The binder covered a mixed surface on its target, a 4'-phosphopantetheinyl transferase superfamily protein from Planctomycetota. Helices there presented a patch of aromatic and aliphatic side chains, an arginine-rich helix supplied positive charge, and loops offered exposed backbone. All structures and binding effects described here were computed, and none was measured.

Target sequence: MLHAVLISIPDNDRSVPGRERMRRQREAAAQALDESARRTGLPVLRWERDAAGVPVFEQGVCWSLSHKTSVAAGVVATRPVGIDVEVIEPRNPGLWEYVASAREQTLLPHRDWATFFRLWTAKEAVLKANRVGLSKLDACRLVASPTLSGAALTFEQSLWLVTFFASERILTAVAHKGAEVAWHRA

Starting binder, a 126-residue nanobody: QVQLVESGGGLVQPGGSLRLSCAASGSISRFAARGWYRQAPGKQRELVAHIAKLDETDYADSVKGRFTISRDNAKNTVYLQMNSLKPEDTAVYYCNEKRSYDYDPDDDIDDPNLSWGQGTQVTVSS

Co-folded model of the target and the binder:
Amino acid sequence: MLHAVLISIPDNDRSVPGRERMRRQREAAAQALDESARRTGLPVLRWERDAAGVPVFEQGVCWSLSHKTSVAAGVVATRPVGIDVEVIEPRNPGLWEYVASAREQTLLPHRDWATFFRLWTAKEAVLKANRVGLSKLDACRLVASPTLSGAALTFEQSLWLVTFFASERILTAVAHKGAEVAWHRA
Amino acid sequence: QVQLVESGGGLVQPGGSLRLSCAASGSISRFAARGWYRQAPGKQRELVAHIAKLDETDYADSVKGRFTISRDNAKNTVYLQMNSLKPEDTAVYYCNEKRSYDYDPDDDIDDPNLSWGQGTQVTVSS
């Protein structure tokens, strides 16, 4: 059982200075990881990153976080795991061609921003689970049409499963190898 | 290894416009976070504009409405369109790219994962 935790960050818009906005996001992300660790029965760590910003795994604990201006998300596990949170908003239509191959577009039910962000958050979560960056995005591929609750992707010939949670315009994805996901909101 | 080359700086009168370009060579990243910073004499380097992985943009308050960041991933180039220029916009303008796991416009400018160009001078004078 994975315990994914989401923390709301109220009143953290552009009227707040950027350094303070980011401080609030980092605090909420750490809180999400602490709570996920407690619910999973794992130690609460300092959640250190290396010089490249990649999570440092200690004591057999894997973790992933994501944050936006209004929300942070975290998950802690004993196996590789990734999480990504996004706010669904219109973007440059050209982004579809950069995120979804022609083949992948045939698997997607609609060409709208909700569908775009399901694919994007799923790919990001899988990349995070593999501790790699967006330079490897093309190696992450949708296997079959996603559902509202999940998707299947490959990364470098390995299968990954993704579980979604959506609330209002906020979409969160957790990448895993077949775990159940419990969602917790604070 | 990424190398960044800025161009498009120069001398312009107040109210004028310039477009800065920053071409990247080396490995191509469609979603690399890119930014424009500036440094006036005697001041610290400060954020001007930032474009994140899904073309999310952020601007310093002093340039909002006058400057526009954009990019052309096919040319691996990021642009800064500067309109309604003021004398206080006079500075050396630097572009950057961060290849890290996460990039935020408020990250430490001394972060070793930032690649910087050599800068281009913009002078706004009557």

Residues are numbered sequentially along each chain, without an antibody numbering scheme. The nanobody began with all three of its binding loops engaged. Phe31 in CDR1 and Leu54 in CDR2 lay on the hydrophobic patch, Lys53, Glu56 and Asp58 in CDR2 formed salt bridges, and CDR3 reached the target loop around Ala52. Each round tested substitutions on the working design, meaning the best design so far.

## Round 1: L54M

The predicted effect of L54M on binding was unfavorable. Leu54 had nestled against the target's Leu95, Phe116, Phe117 and Trp120. Methionine kept those partners and reached Arg91, but the binder's neighboring Lys53 lost contact with target Leu134. A longer, more flexible chain may have fitted this patch less neatly, and leucine stayed.

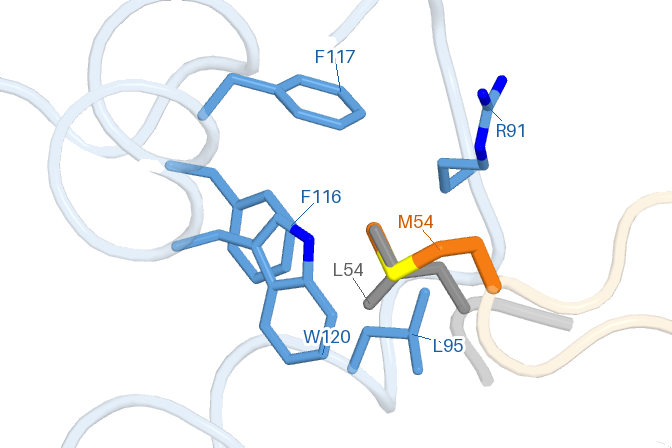
L54M, with the old side chain in gray, the new one in orange, and target Arg91, Leu95, Phe116, Phe117 and Trp120 in blue. Here and below, any dashes link polar atoms that lie close in one sampled model; some don't hold up in repeat predictions, and the text doesn't count them.

## Round 2: Y101N

What Y101N did, basically, was leave predicted binding as it was. In CDR3, Tyr101 had made a backbone hydrogen bond with target Ala52 and rested against Gly53, Val54, Pro55 and Lys128. Asparagine only grazed Ala52 and Gly53. The binder shifted, and its Asp102 traded a salt bridge to target Arg49 for contacts with Gly133 and Leu134, which may have offset the loss. The substitution was not kept.

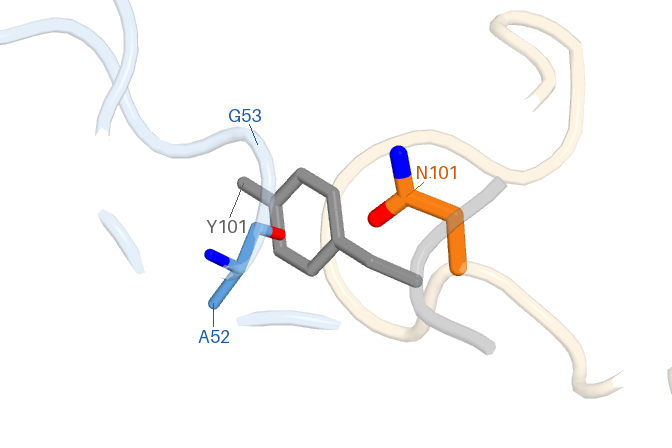
Y101N beside target Ala52 and Gly53, with the old binder laid onto the new pose.

## Round 3: L54Q

Following L54Q, computed binding was sharply reduced, and leucine again stayed. The variant could not be placed reliably on the target, so its contacts were unknown. A reasonable inference is that a polar amide was a poor replacement for leucine among hydrophobic side chains, where it would shed water and gain few hydrogen bonds in return.

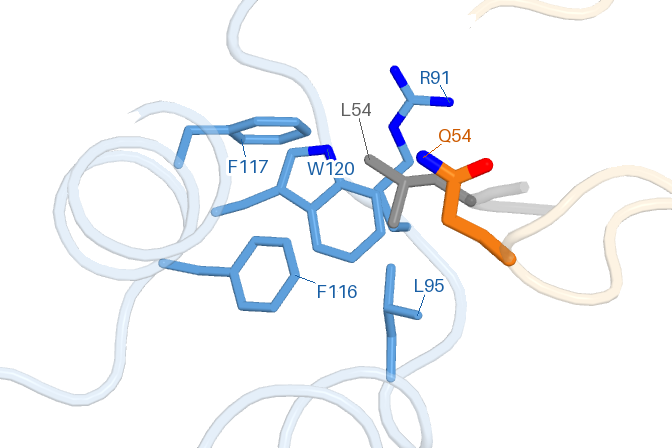
L54Q with target Arg91, Leu95, Phe116, Phe117 and Trp120.

## Round 4: R30Y and D111G

Our model suggested that R30Y with D111G did not affect recognition of the target. In CDR1, Arg30 had leaned on target Tyr98 and formed a salt bridge with Asp138; tyrosine kept only the Tyr98 contact. Position 111 in CDR3 had no lasting partner before or after. The salt bridge seemed dispensable in this pairing, and neither substitution was retained.

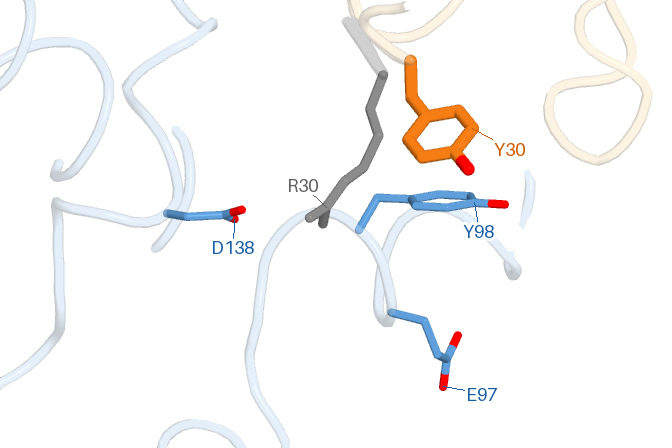
R30Y near target Glu97, Tyr98 and Asp138.

## Round 5: D58E and D104N

The computed effect of D58E with D104N was neutral. Glutamate at binder position 58 preserved the salt bridge to target Arg21 despite its extra length. In CDR3, Asp104 had only brushed target Met22 and Gln25, whereas asparagine settled against Met22. These conservative changes were not carried forward.

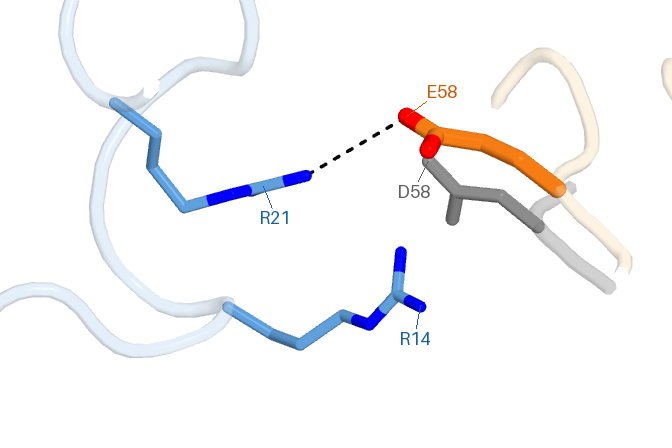
D58E with target Arg14 and Arg21.

## Round 6: D106Y

What D106Y did was boost predicted binding. Asp106 in CDR3 had touched target Gly18. Tyrosine lay against both Gly18 and Arg19 and added a hydrogen bond to Arg19 involving the backbone. Elsewhere, the binder's Asp104 gained a salt bridge to target Arg26, and its Glu56 rested against target Arg91. A broad aromatic ring can cover the backbone exposed at a glycine and lie along an arginine, which may explain why it suited this helix. Tyr106 joined the working design.

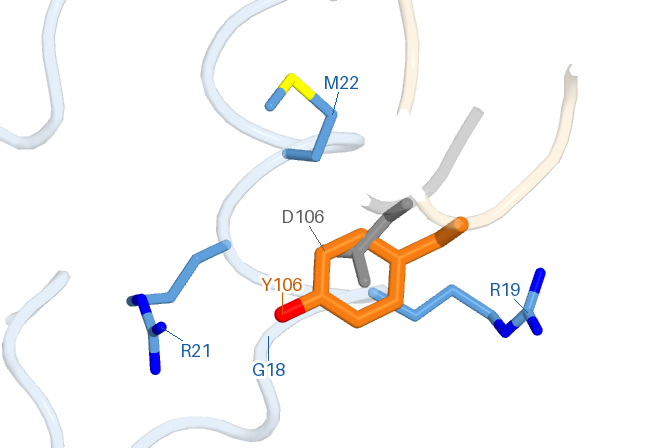
D106Y beside target Gly18, Arg19, Arg21 and Met22.

## Round 7: Y101I and D104F

Following Y101I and D104F, modelled binding was reduced. Isoleucine at binder position 101 still met target Lys128. Phenylalanine at 104 lay against target Arg26 and His67, but gave up aspartate's Met22 contact and its salt bridge to Arg26. Losing that charge pair was a plausible cost, although the two substitutions were not tested apart. Both were dropped.

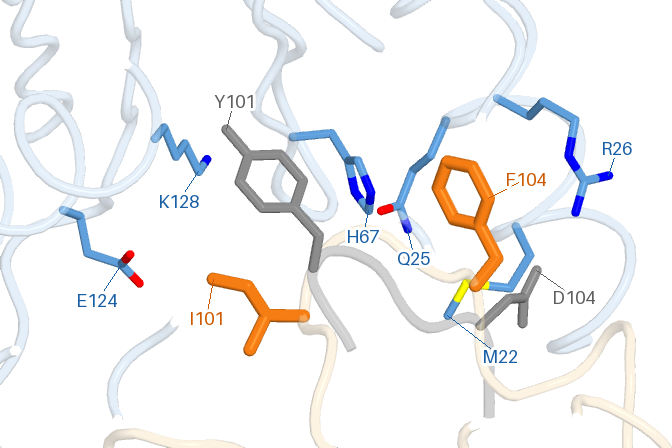
Y101I and D104F with target Met22, Arg26, His67 and Lys128, the old binder laid onto the new pose.

## Round 8: S100A

Our model suggested that S100A made no real difference to recognition. Ser100 in CDR3 had scarcely reached target Ala52, and alanine had no consistent partner, though the adjacent Tyr101 picked up target Arg131. The serine hydroxyl apparently contributed little, and the working design was unchanged.

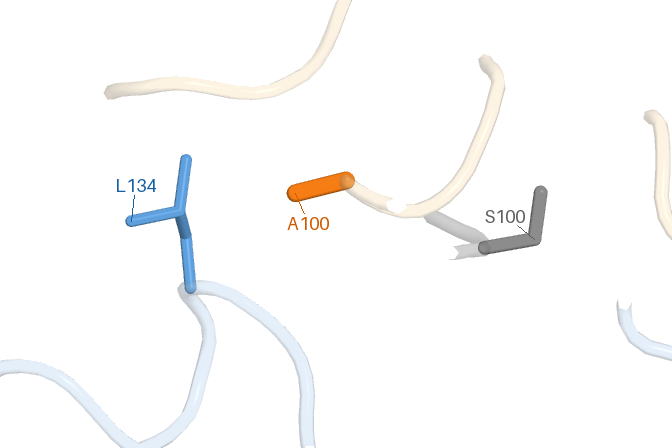
S100A and target Leu134, with the old binder superimposed on the new pose.

## Round 9: A32D

A32D had essentially no predicted effect on binding. Neither alanine nor aspartate at this CDR1 position engaged the target steadily. The binder's Glu56 lost a salt bridge to target Lys68, and its Tyr101 lost contact with target Lys128; the contacts did not explain why this cost nothing. Alanine was retained.

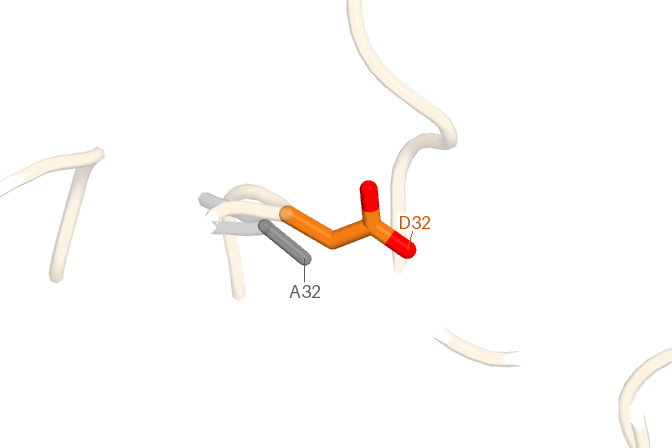
A32D, with no target residue close enough to be drawn.

## Round 10: E56D

In essence, E56D left expected binding where it was. Glu56 in CDR2 had paired with target Lys68 and Arg91 while sitting near the like-charged Glu86. The shorter aspartate kept only the Arg91 salt bridge and sat near target Glu89 instead. Each acid faced a mixture of attraction and repulsion, perhaps explaining the tie. Glutamate stayed.

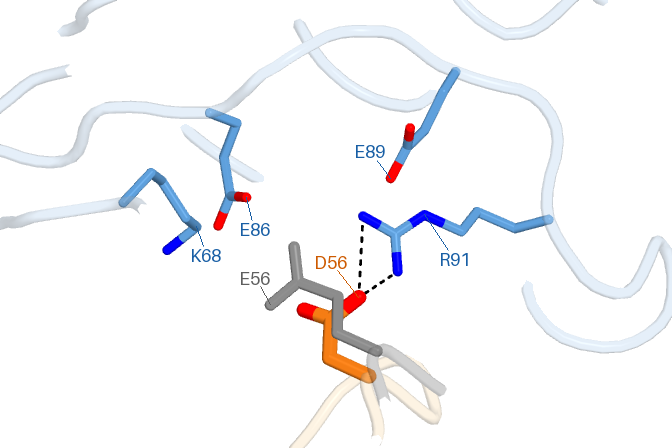
E56D among target Lys68, Glu86, Glu89 and Arg91.

## Round 11: Y101A and Y106L

Following Y101A and Y106L, predicted binding was weaker. The binder's Ala101 lost target Lys128 and only skimmed Ala52. Its Leu106 left target Gly18 and Arg19 for glancing contact with Arg21 and Met22, and its Asp107 lost a salt bridge to Arg19. Removing two rings probably left CDR3 covering too little of the target, but the cost could not be divided between them. Both tyrosines remained.

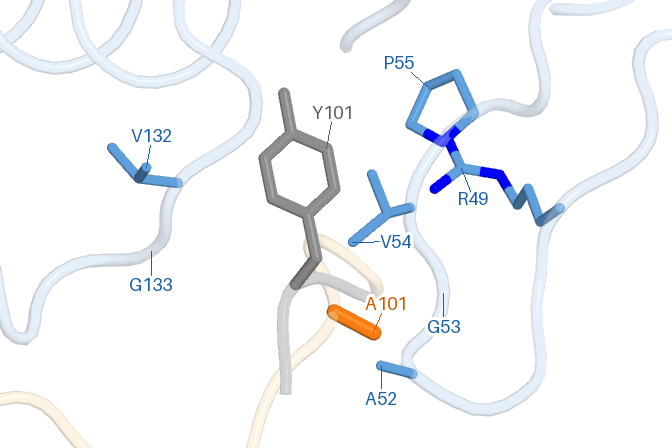
Y101A with target Arg49, Ala52, Gly53, Val54, Pro55, Val132 and Gly133.

## Round 12: L54V and D102Y

Our model suggested that L54V with D102Y enhanced recognition of the target. The smaller valine kept a backbone hydrogen bond to target Arg91 and contact with Phe116 and Trp120, while letting go of Leu95 and Phe117. The binder's Asp55 took up the Leu95 contact, and its Glu56 lost the salt bridge to Arg91.

In CDR3, Tyr102 gave up aspartate's salt bridge to target Arg49 but still lay against that residue, and it reached Gly53 and His67, hydrogen bonding to the histidine. Tyrosine's combination of a ring and a hydroxyl plausibly suited this partly polar site. Neither substitution could be credited alone, and both entered the working design.

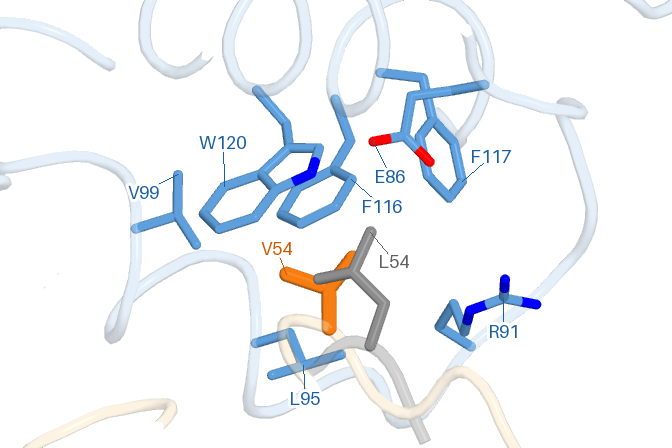
L54V with target Arg91, Leu95, Phe116, Phe117 and Trp120 among the surrounding residues.

## Round 13: S100G

The modelled effect of S100G on binding was neutral. Serine's faint contacts with target Ala51 and Ala52 gave way to equally faint ones with Gly133 and Leu134. The binder's Phe31 lost much of its packing, while its Arg30 gained target Leu134 and Leu137 and its Val54 gained target Leu95. These changes may have balanced out, and glycine was not adopted.

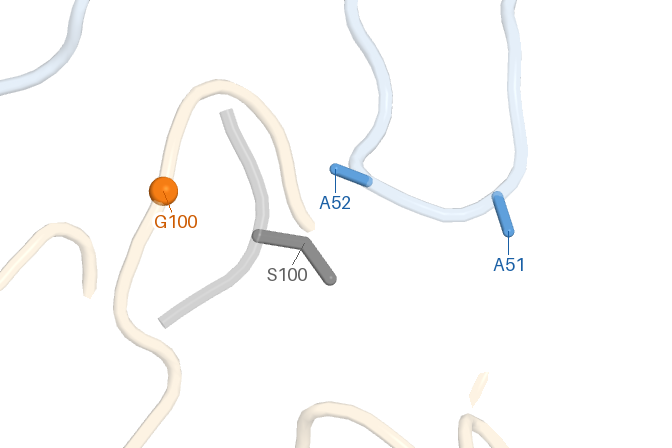
S100G near target Ala51 and Ala52.

## Round 14: D58R

What D58R did was reduce predicted binding. Asp58 in CDR2 had formed a salt bridge with target Arg21, whereas arginine merely brushed Met22 and Gln25. Since glutamate had been tolerated here in round 5, negative charge seemed to matter more than exact length opposite this arginine-rich helix. Aspartate stayed.

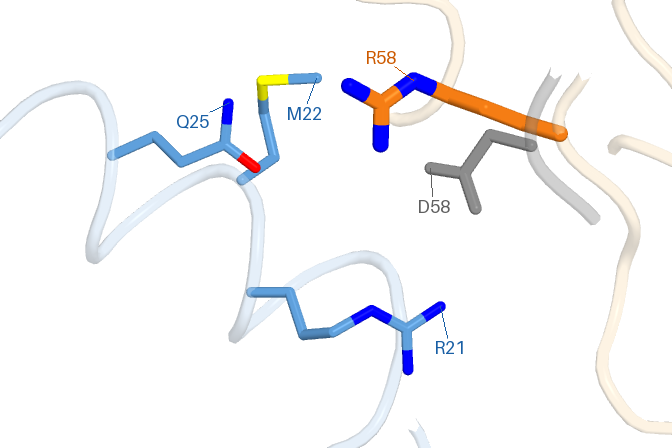
D58R with target Arg21, Met22 and Gln25.

## Round 15: F31S and Y103W

Following F31S and Y103W, computed binding was reduced. Phe31 in CDR1 had spanned target Tyr98, Val99, Leu134 and Leu137, and the small, polar serine reached only Leu134. Position 103 in CDR3 had no stable contact with either ring. Lost hydrophobic packing was the likelier cause, though an indirect effect of tryptophan could not be excluded. The pair was discarded.

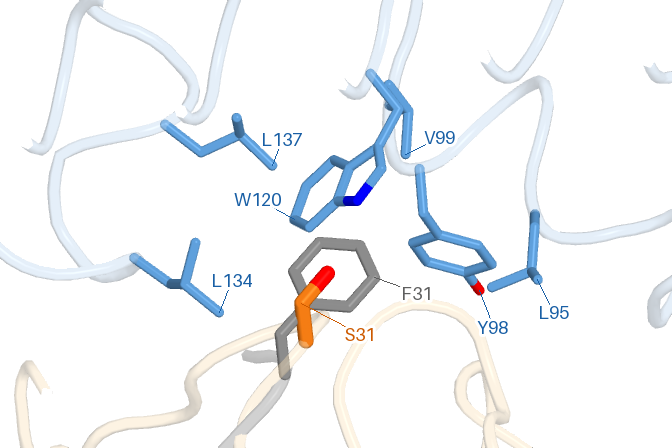
F31S with target Leu95, Tyr98, Val99, Trp120, Leu134 and Leu137.

## Round 16: Y106S

Our model suggested that Y106S severely hindered recognition. Serine kept none of tyrosine's contacts with target Gly18 and Arg19. The losses extended along CDR3, as Tyr101 parted from target Lys128 and Tyr102 exchanged target His67 for Lys128. This single substitution implied that Tyr106 both gripped the helix and helped position the rest of its loop. It remained in the working design.

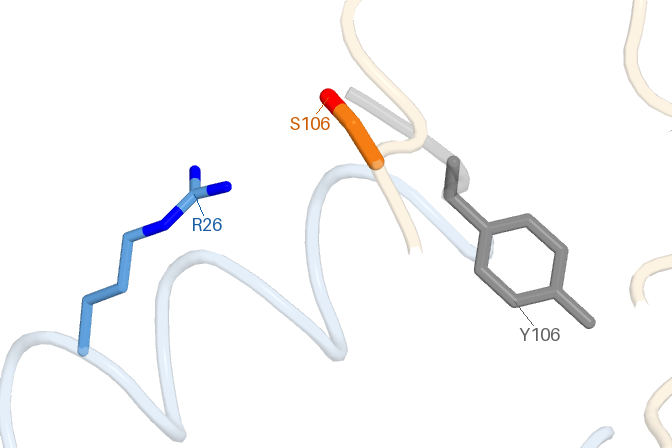
Y106S and target Arg26, with the old binder laid onto the new pose.

## Round 17: Y102R and Y106L

The predicted effect of Y102R with Y106L was strongly unfavorable. The binder's Arg102 abandoned target Arg49, Gly53 and His67. It instead touched target Val54, formed a salt bridge with Glu124 and hydrogen bonded to the Val132 backbone, but came close to the positive Lys128. Binder Leu106 found no steady partner, and Tyr101 lost its hold on target Ala52, Gly53 and Pro55. The new polar contacts apparently could not make up for losing both rings, and neither substitution was kept.

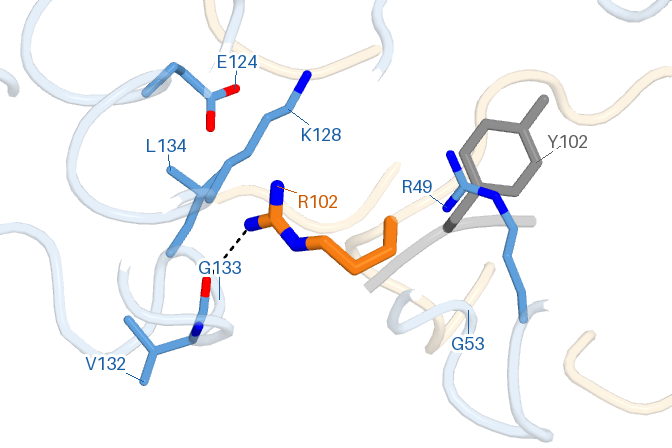
Y102R with target Arg49, Gly53, Glu124, Lys128 and Val132.

## Round 18: V54L and P105Y

What V54L and P105Y did together was greatly weaken predicted binding. Leucine regained target Leu95 and Phe117 but lacked the backbone hydrogen bond to Arg91. In CDR3, Pro105 had rested on target Met22, while tyrosine made no lasting contact. The binder shifted, separating its Asp55 from target Leu95 and its Tyr101 from target Ala52 and Gly53. Because leucine had served in earlier designs, suspicion fell on the loss of proline's backbone rigidity, but this was not isolated. Both substitutions were rejected.

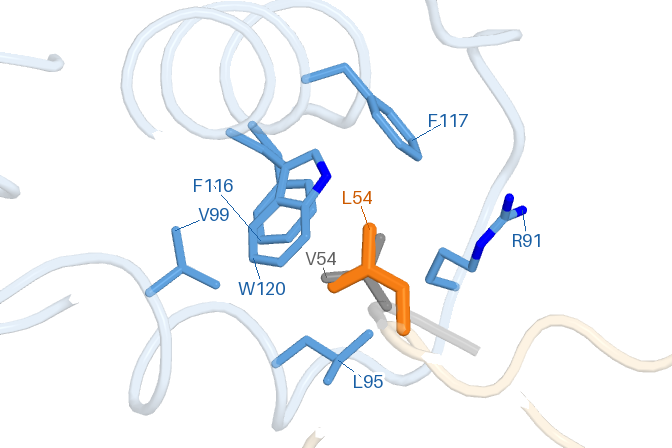
V54L with target Arg91, Leu95, Val99, Phe116, Phe117 and Trp120.

## The final design

The best design overall was the one from round 12, carrying L54V, D102Y and D106Y. It was predicted to bind far better than the starting nanobody, and its interface was modelled with confidence.

Final sequence: QVQLVESGGGLVQPGGSLRLSCAASGSISRFAARGWYRQAPGKQRELVAHIAKVDETDYADSVKGRFTISRDNAKNTVYLQMNSLKPEDTAVYYCNEKRSYYYDPYDDIDDPNLSWGQGTQVTVSS

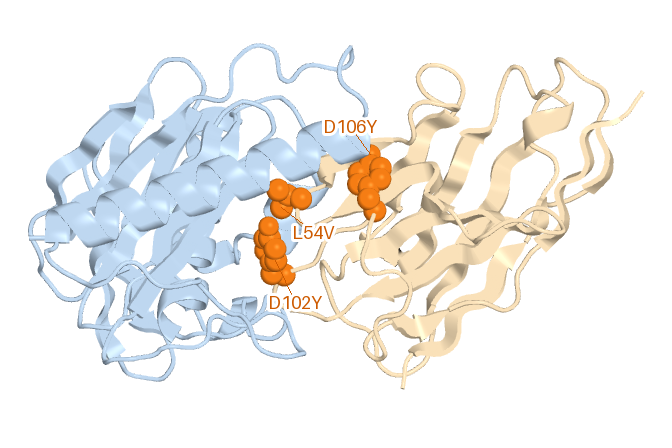
The whole final complex, with the target in pale blue, the binder in pale orange and the side chains that differ from the start as orange spheres.

## What this target wants from a binder

The predictions favored a CDR3 that laid tyrosines across the target. The clearest case was Tyr106, against target Gly18 and Arg19. Tyr102, against target Arg49 and His67, was favored in company with valine at binder position 54. Tyr101 covered the target loop around Ala52, although asparagine was tolerated there in the starting design with a shifted pose.

On the hydrophobic patch, the predictions favored an aromatic ring at binder position 31 and a branched aliphatic side chain at 54, facing target Phe116 and Trp120. They also favored an acid at 58, opposite target Arg21. The final design had further salt bridges from its Lys53, Asp104 and Asp107 to target Glu124, Arg26 and Arg19, respectively, but none of those binder positions was tested alone.

The substitutions to avoid, by these predictions, were glutamine or methionine at binder position 54, arginine at 58 and serine at 106. Serine at 31, isoleucine or alanine at 101, arginine at 102, tryptophan at 103, phenylalanine at 104, tyrosine in place of Pro105 and leucine at 106 appeared only in unfavorable pairs, so the case against each was less certain. The changes tried at 30, 32, 56, 100 and 111 offered no predicted gain.